Interviewer: The site features a tyrosine standing out from a helix of the target, an ankyrin repeat domain-containing protein from Campylobacterales.

Target sequence: MTQAIGNNYHNSHILEMAKEKLLLEEFLVKQSNLNERDSYGRNILYWAIKNRSQHNIKLLLKYNVDLMVENDLHALFHTISSNDADTFILLLNSNMTNINMRNKESQTLLMKAIEVESIEMVRHLINHGADLFSVDDNGNSPIDYAKKCKNINVFELVHYRILFEKIQTKKSA

Starting minibinder: MSMKRLYIATEEDLQEYVTVLAREILAELGNEDNRKNVDEDELEAKVEARLDELEEKGGNVVEIPA

Structure prediction before any mutation:
Amino acid sequence: MTQAIGNNYHNSHILEMAKEKLLLEEFLVKQSNLNERDSYGRNILYWAIKNRSQHNIKLLLKYNVDLMVENDLHALFHTISSNDADTFILLLNSNMTNINMRNKESQTLLMKAIEVESIEMVRHLINHGADLFSVDDNGNSPIDYAKKCKNINVFELVHYRILFEKIQTKKSA
Amino acid sequence: MSMKRLYIATEEDLQEYVTVLAREILAELGNEDNRKNVDEDELEAKVEARLDELEEKGGNVVEIPA
């Protein structure tokens, strides 16, 4: 049966469970402690996202796994860093998701998606009403992040949407 | 260069046209390849002026690059 993590011999079970699509639910029922973490503080959801195990991710969410997948790392930010747009969208569509949440560096999800230059995630955040004008602790806004992008299409997406929103705000009479 | 007609009926149509205007204005300003040095207030004002001009003429059809 499944062994607790934190033991070199048993850390492979967490990785193997995250890869198994059909057997994970049986282990979740028998293994009642979803709070187990590896030596870096990463939980089972961290590894399910890293391994792109969509079936297992959905099961873990059903059982209310901790969305702080590492110390100071929310699962949404983990999906951005992992370039996992499918899981990002799945998590973002949760009714309880704060779309303007911030990481430890005071970046919003939108700022982080721009920084990693993910067109798909940036478009989804914009279309779901992410704040276009907030600033991080250094005073950098989404446009400031977009100006640093090497991919001009990311810059244009952010820049022209901000331009449009400014113009539309002036015209609401 | 191929052109097509855009009928401006929705907010999405208007946003598409704003995107085209911004690109044209940036090219006119010589910033086509380095958009990170753009005077944002000037760009906004020029785009607004072009939209106001269209509205004055009662325009709802524009030509844009295909």

How do they meet?

Designer: Binder helix 1 lies against that tyrosine, target Tyr160, and against Phe164. Helix 2 runs along target His159, Leu163 and Ile167, and the connecting loop reaches target Lys147. All structures and outcomes here are predictions, with no measured affinities behind them. Each trial edits the incumbent, the best design so far.

Interviewer: Quick check on p.Leu14Met/p.Lys36Ser: gain, loss, or wash?

Designer: A predicted wash, so the start stays. On helix 1, Met14 covers target Phe164 as leucine does. In the loop, Ser36 gives up lysine's hydrogen bonds to the backbone of target Lys147 and Cys149. Binder Arg35 trades its salt bridge with target Glu156 for a bond to Cys149, perhaps compensating.

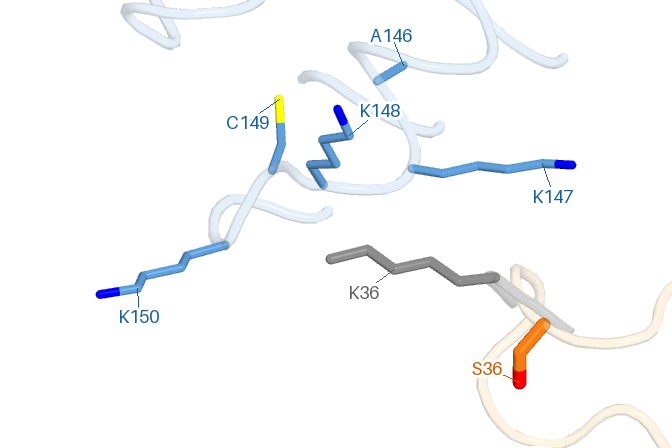
The p.Lys36Ser site near target Lys147 and Cys149, with the old side chain gray, the new one orange and target residues blue. Here and below, any dashes link polar atoms that lie close in one sampled model; only those that persist from model to model count as bonds in the text.

Interviewer: Imagine the incumbent with p.Leu26Ile/p.Asp52Trp. How would affinity compare?

Designer: Higher, by prediction, and both edits carry forward. Ile26 on helix 1 touches target Tyr160, as leucine does. Trp52 on helix 2 loses aspartate's salt bridge to target Lys171 and finds no lasting partner. These contacts don't explain the gain.

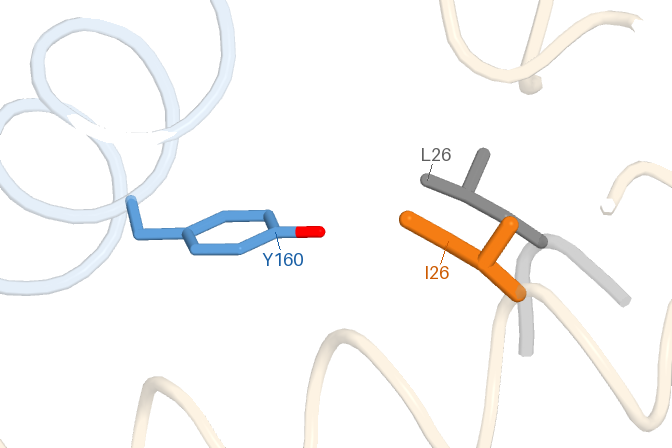
The p.Leu26Ile site beside target Tyr160.

Interviewer: Judge p.Ala22Val: does binding drop?

Designer: Yes, predicted binding drops. Valine still meets target Tyr160 from helix 1, but binder Ile26 loses that ring and Val18 loses target Leu163. I infer that the branched side chain holds the helix away where alanine lets it sit close.

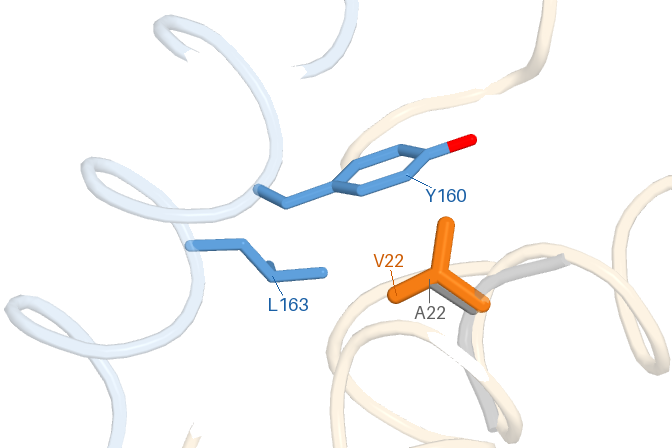
The p.Ala22Val site with target Tyr160 and Leu163.

Interviewer: Is p.Leu14Met/p.Val18Ala/p.Lys36Ile/p.Glu48Met an upgrade?

Designer: No, a large predicted downgrade, with no reliable placement of the binder. In the incumbent, Leu14 and Val18 cover target Phe164, Lys36 holds the target backbone, and Glu48 on helix 2 pairs with target Lys170. Shrinking a hydrophobic contact while removing polar links may be too much at once.

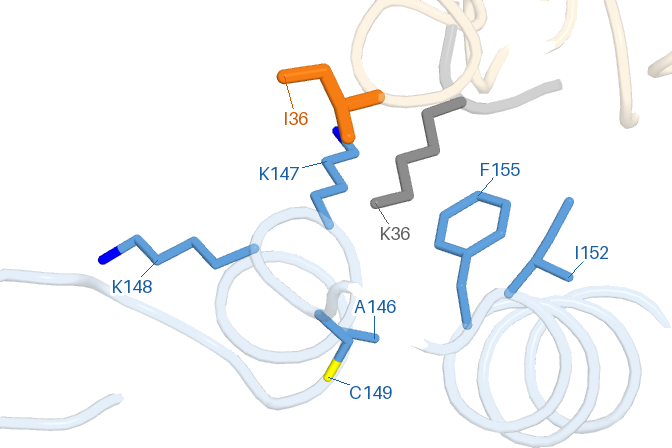
The p.Lys36Ile site near target Lys147, Cys149 and Phe155.

Interviewer: Gain, loss, or wash for p.Glu11Lys/p.Val18Ile/p.Ile26Val/p.Lys36Gly?

Designer: A predicted loss. On helix 1, Lys11 keeps target Phe164, but Ile18 loses Leu163 and the shorter Val26 only grazes Tyr160. Gly36 lets go of the target, and binder Arg35 again swaps Glu156 for Cys149. Thinner hydrophobic packing is a plausible cause, though no edit is isolated.

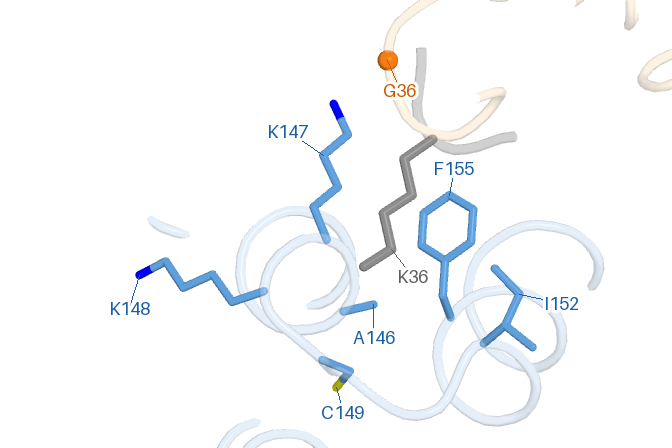
The p.Lys36Gly site near target Lys147, Cys149 and Phe155.

Interviewer: Suppose only p.Lys36Glu differs. Where does affinity land?

Designer: Lower than the incumbent's, in the model. Glutamate cannot donate lysine's hydrogen bonds to the target backbone, and it loses the packing against Lys147 and Phe155. Binder Glu48 also packs less against target Lys170. This loop apparently gets nothing in return for those losses.

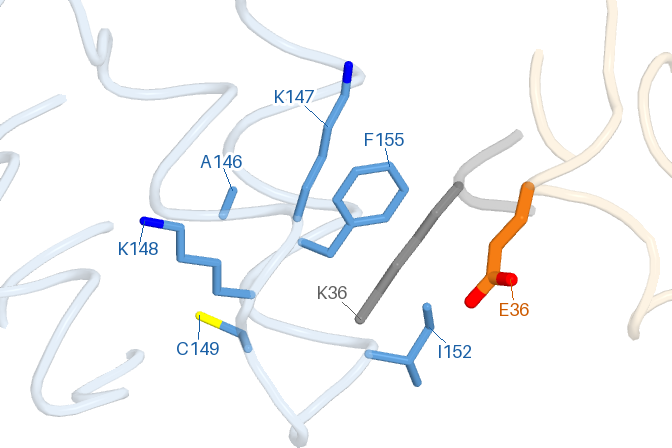
The p.Lys36Glu site near target Lys147, Cys149 and Phe155.

Interviewer: Does binding drop with p.Glu11Met/p.Gln15Glu/p.Ala22Arg/p.Arg35Asn?

Designer: Yes, it is predicted to fall sharply, and no trustworthy pose emerges. The edits alter binder Glu11's contact with target Phe164, Gln15's hydrogen bond to Arg161, and Arg35's bridge to Glu156. Arginine may also crowd Tyr160 at position 22, but the blame can't be divided.

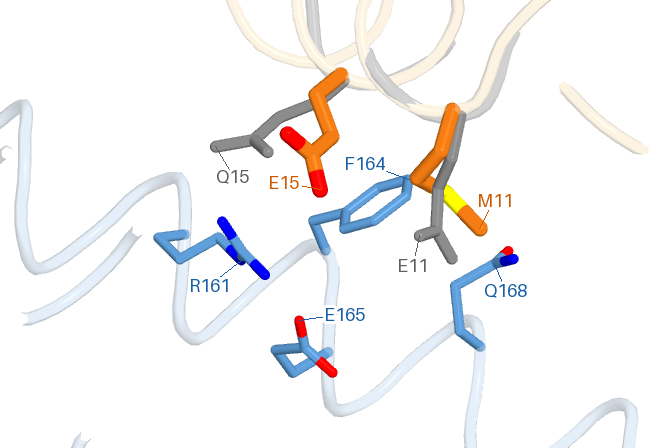
The p.Glu11Met/p.Gln15Glu sites near target Arg161 and Phe164, with the variant laid onto the earlier pose.

Interviewer: Would p.Arg35Pro/p.Glu44Val be an upgrade?

Designer: More of a predicted sidegrade, so neither is kept. Pro35 exchanges the loop's bridge to target Glu156 for contact with Ile152. Val44 on helix 2 keeps target Leu163 but loses Lys166 and the Lys170 bridge, while binder Ile26 leaves Tyr160. Both salt bridges seem dispensable here.

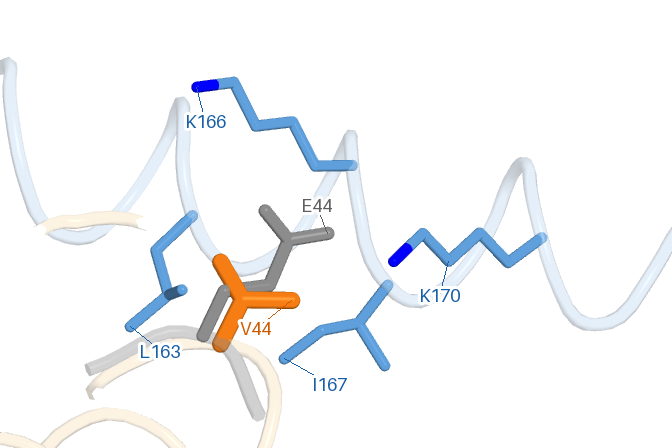
The p.Glu44Val site with target Leu163, Lys166 and Lys170.

Interviewer: Your call on p.Thr19Lys/p.Lys36Trp: gain, loss, or wash?

Designer: The prediction is a wash. Lys19 on helix 1 rests on target Tyr160 as threonine does, presumably through its hydrocarbon stem. Trp36 loses lysine's contacts without settling anywhere, and binder Ile26 slips off Tyr160. Why that costs so little is unclear.

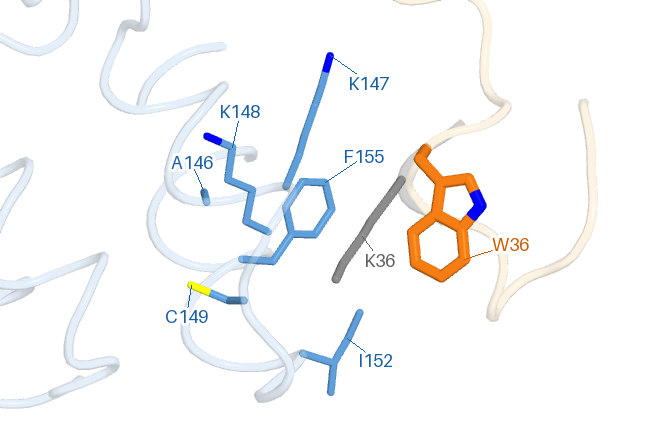
The p.Lys36Trp site near target Lys147, Cys149 and Phe155.

Interviewer: Picture p.Arg23Lys/p.Val38Thr. How does affinity compare?

Designer: Roughly unchanged, as modelled. Lys23 on helix 1 keeps target Tyr160 but drops arginine's bridge to Glu156, against which binder Arg35 now packs. In the loop, Thr38 loses only a glancing touch on target His159. Binder Ile26 again leaves Tyr160, apparently at little cost.

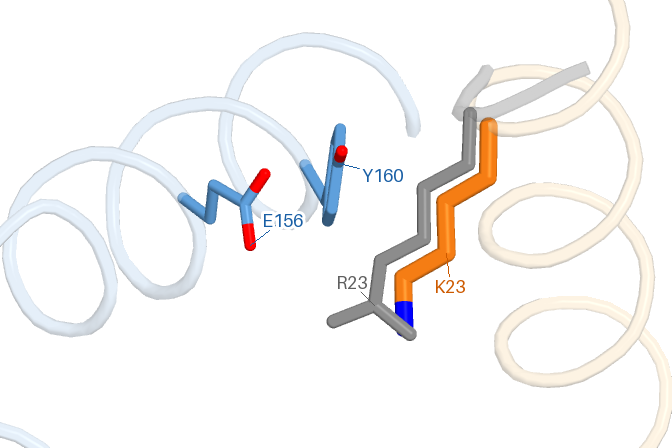
The p.Arg23Lys site with target Glu156 and Tyr160.

Interviewer: Judge p.Gln15Phe: does binding fall?

Designer: No, predicted binding climbs, and this becomes the incumbent. Glutamine on helix 1 hydrogen-bonds to target Arg161 and touches Phe164. Phenylalanine forfeits the bond but packs against Tyr160, Arg161 and Phe164 together. Binder Glu12 gains a bridge to Arg161, while Val18 loses Leu163. A ring probably suits this spot between two aromatics and an arginine's long stem.

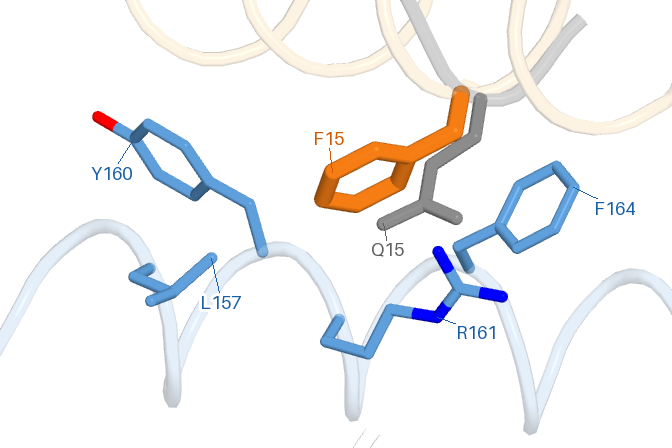
The p.Gln15Phe site among target Tyr160, Arg161 and Phe164.

Interviewer: Is p.Arg23Phe/p.Glu48Asp an upgrade?

Designer: No, a sidegrade by prediction, and it isn't kept. Phe23 only brushes target Glu156 and Tyr160, losing arginine's salt bridge. The shorter Asp48 keeps target Ile167 but no longer bridges to Lys170. These bridges may be worth little because water competes for exposed charges.

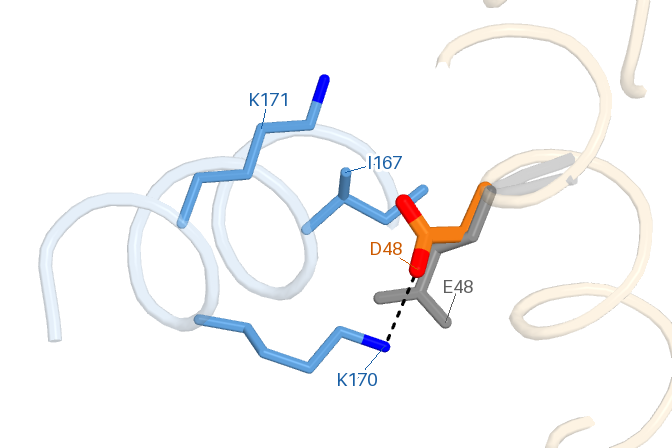
The p.Glu48Asp site with target Ile167 and Lys170.

Interviewer: Gain, loss, or wash with p.Thr19Ser/p.Arg35Pro/p.Lys36Glu/p.Glu44Gln?

Designer: A predicted gain, and all four carry forward. Ser19 keeps target Tyr160, though binder Ile26 loosens from it. Pro35 and Glu36 give up the Glu156 bridge and backbone bonds, but both lie against target Phe155, with Glu36 also on Lys147. Gln44 keeps target Leu163 and trades the Lys170 bridge for Ile167.

Interviewer: Yet p.Lys36Glu fares worse alone.

Designer: In an earlier background, yes. Proline may shape the loop so that glutamate reaches the target, but that is inference, and no single edit earns the credit.

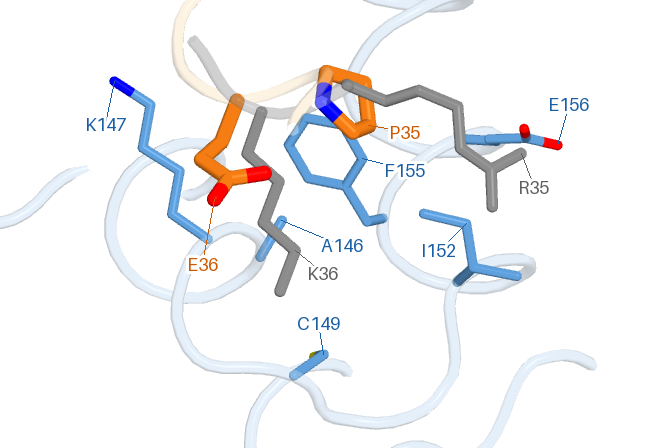
The p.Lys36Glu/p.Arg35Pro sites near target Lys147, Phe155 and Glu156.

Interviewer: Imagine adding p.Glu12Ile/p.Ser19Ile. What happens to affinity?

Designer: It is predicted to be far lower. On helix 1, Ile12 loses the bridge to target Arg161 and contacts nothing steadily. Ile19 still touches Tyr160. The missing charge or an awkward fit could matter, but bulk alone seems unlikely, since position 19 tolerates lysine earlier.

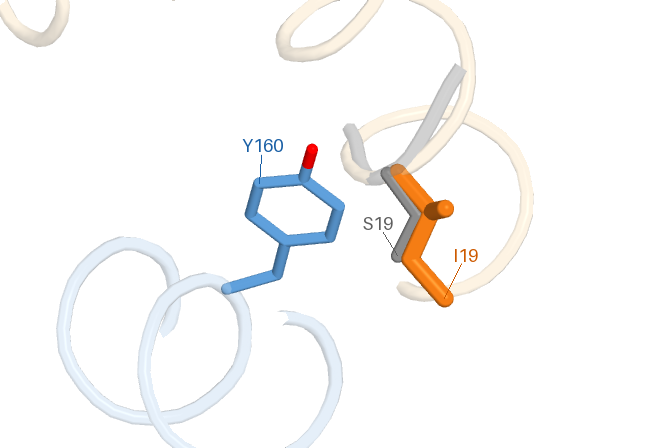
The p.Ser19Ile site beside target Tyr160.

Interviewer: Does p.Leu14Phe/p.Ala22Thr/p.Arg23Tyr/p.Leu43Ala reduce binding?

Designer: Yes, steeply in the prediction, leaving no dependable pose. In the incumbent, Leu14 meets target Phe164, Ala22 and Arg23 meet Tyr160, and Leu43 on helix 2 covers Leu163. Threonine branches like the unfavorable valine at 22, and alanine at 43 removes hydrophobic surface, so both are suspects.

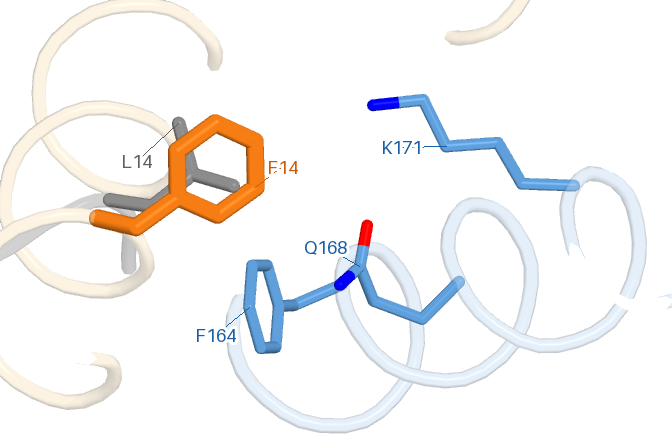
The p.Leu14Phe site near target Phe164, with the variant laid onto the earlier pose.

Interviewer: Is p.Ile26Phe/p.Glu36Ala an upgrade?

Designer: No, a predicted downgrade. Isoleucine skims target His159 and Tyr160, whereas Phe26 settles on His159 alone. Ala36 keeps target Lys147 but loses Phe155. The loop may miss glutamate's reach, or the new ring may fit poorly.

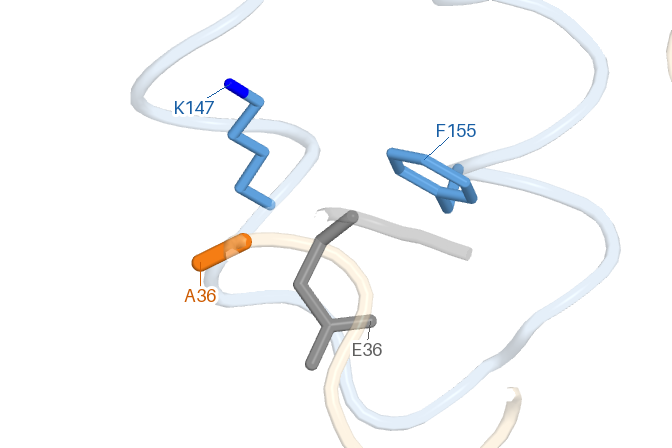
The p.Glu36Ala site with target Lys147 and Phe155.

Interviewer: And p.Phe15Tyr/p.Glu40Lys/p.Gln44Met/p.Glu48Gln: gain, loss, or wash?

Designer: A large predicted loss, with the binder docking differently. Tyr15 retains only target Tyr160. On helix 2, Lys40 loses glutamate's hydrogen bond to target His159 and moves to Lys147 and Phe155. Met44 shifts toward Ile143 and Phe155, and Gln48 leaves Ile167 and Lys170 for Leu163. Losing both acids may put the helix out of register.

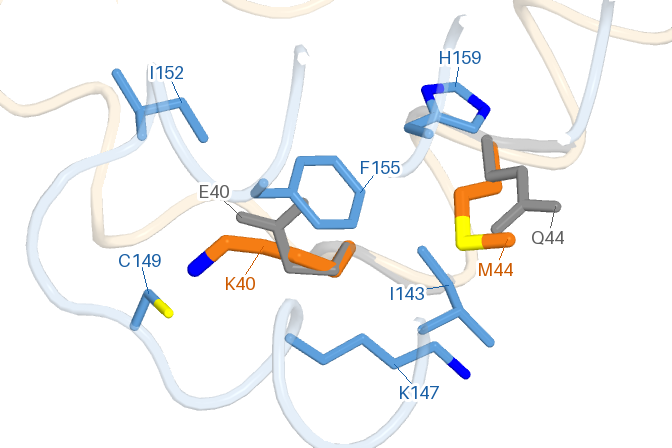
The p.Gln44Met/p.Glu40Lys sites near target Lys147, Phe155 and His159, with the old binder laid onto the new pose.

Interviewer: Consider p.Phe15Leu/p.Val47Trp. How would affinity compare?

Designer: Far lower, the model suggests, and it cannot place the binder with confidence. Leucine removes the ring lying between target Tyr160 and Phe164. Tryptophan replaces a compact helix 2 valine against target Ile167 and may not fit. Either could be responsible.

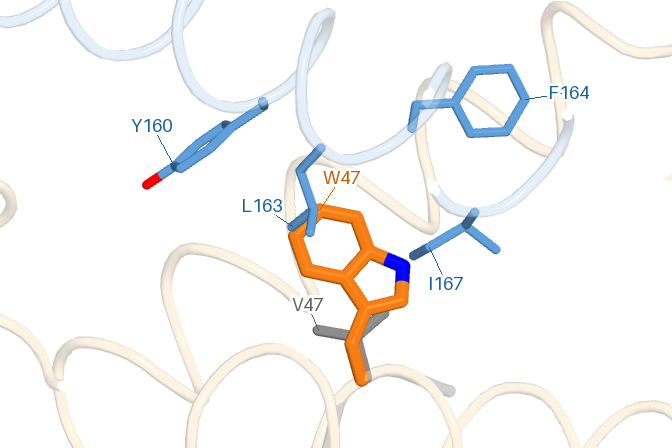
The p.Val47Trp site near target Leu163 and Ile167, with the variant laid onto the earlier pose.

Interviewer: Which design is best overall?

Designer: The one carrying p.Gln15Phe/p.Thr19Ser/p.Leu26Ile/p.Arg35Pro/p.Lys36Glu/p.Glu44Gln/p.Asp52Trp. It is predicted to bind far better than the start, with a confidently modelled interface.

Final sequence: MSMKRLYIATEEDLFEYVSVLAREIIAELGNEDNPENVDEDELQAKVEARLWELEEKGGNVVEIPA

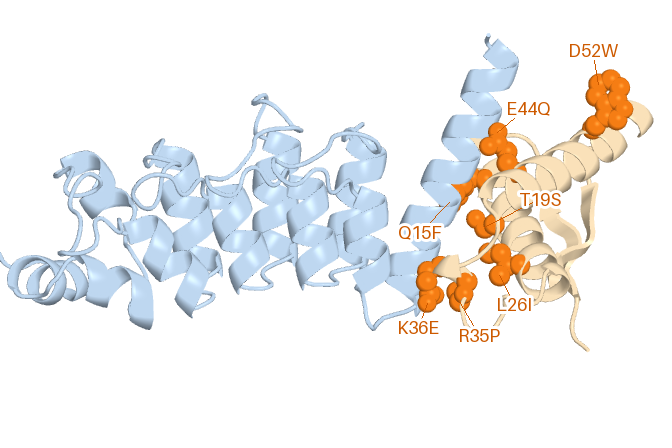
The final complex, with the target pale blue, the binder pale orange and side chains that differ from the start as orange spheres.

Interviewer: What does this target want from a binder?

Designer: The predictions favor close hydrophobic packing along the target helix bearing Tyr160, Leu163, Phe164 and Ile167. The clearest preferences are phenylalanine at binder position 15 and a small alanine at 22. The best design also keeps aliphatic Leu14 and Val18 on Phe164, Leu43 on Leu163, and Val47 on Ile167, though these are only changed alongside other edits.

Around that core, the predictions favor keeping binder Glu12 opposite target Arg161 and Glu40 opposite His159, again on evidence from combined edits. Binder Pro35 and Glu36 do well against target Phe155 when accompanied by Ser19 and Gln44. The salt bridges from binder positions 23, 35, 44, 48 and 52 look individually negotiable.

The predictions argue against enlarging position 22 or introducing Glu36 on its own. They also warrant caution about a large ring at 47 and about stripping several hydrophobic and polar contacts at once.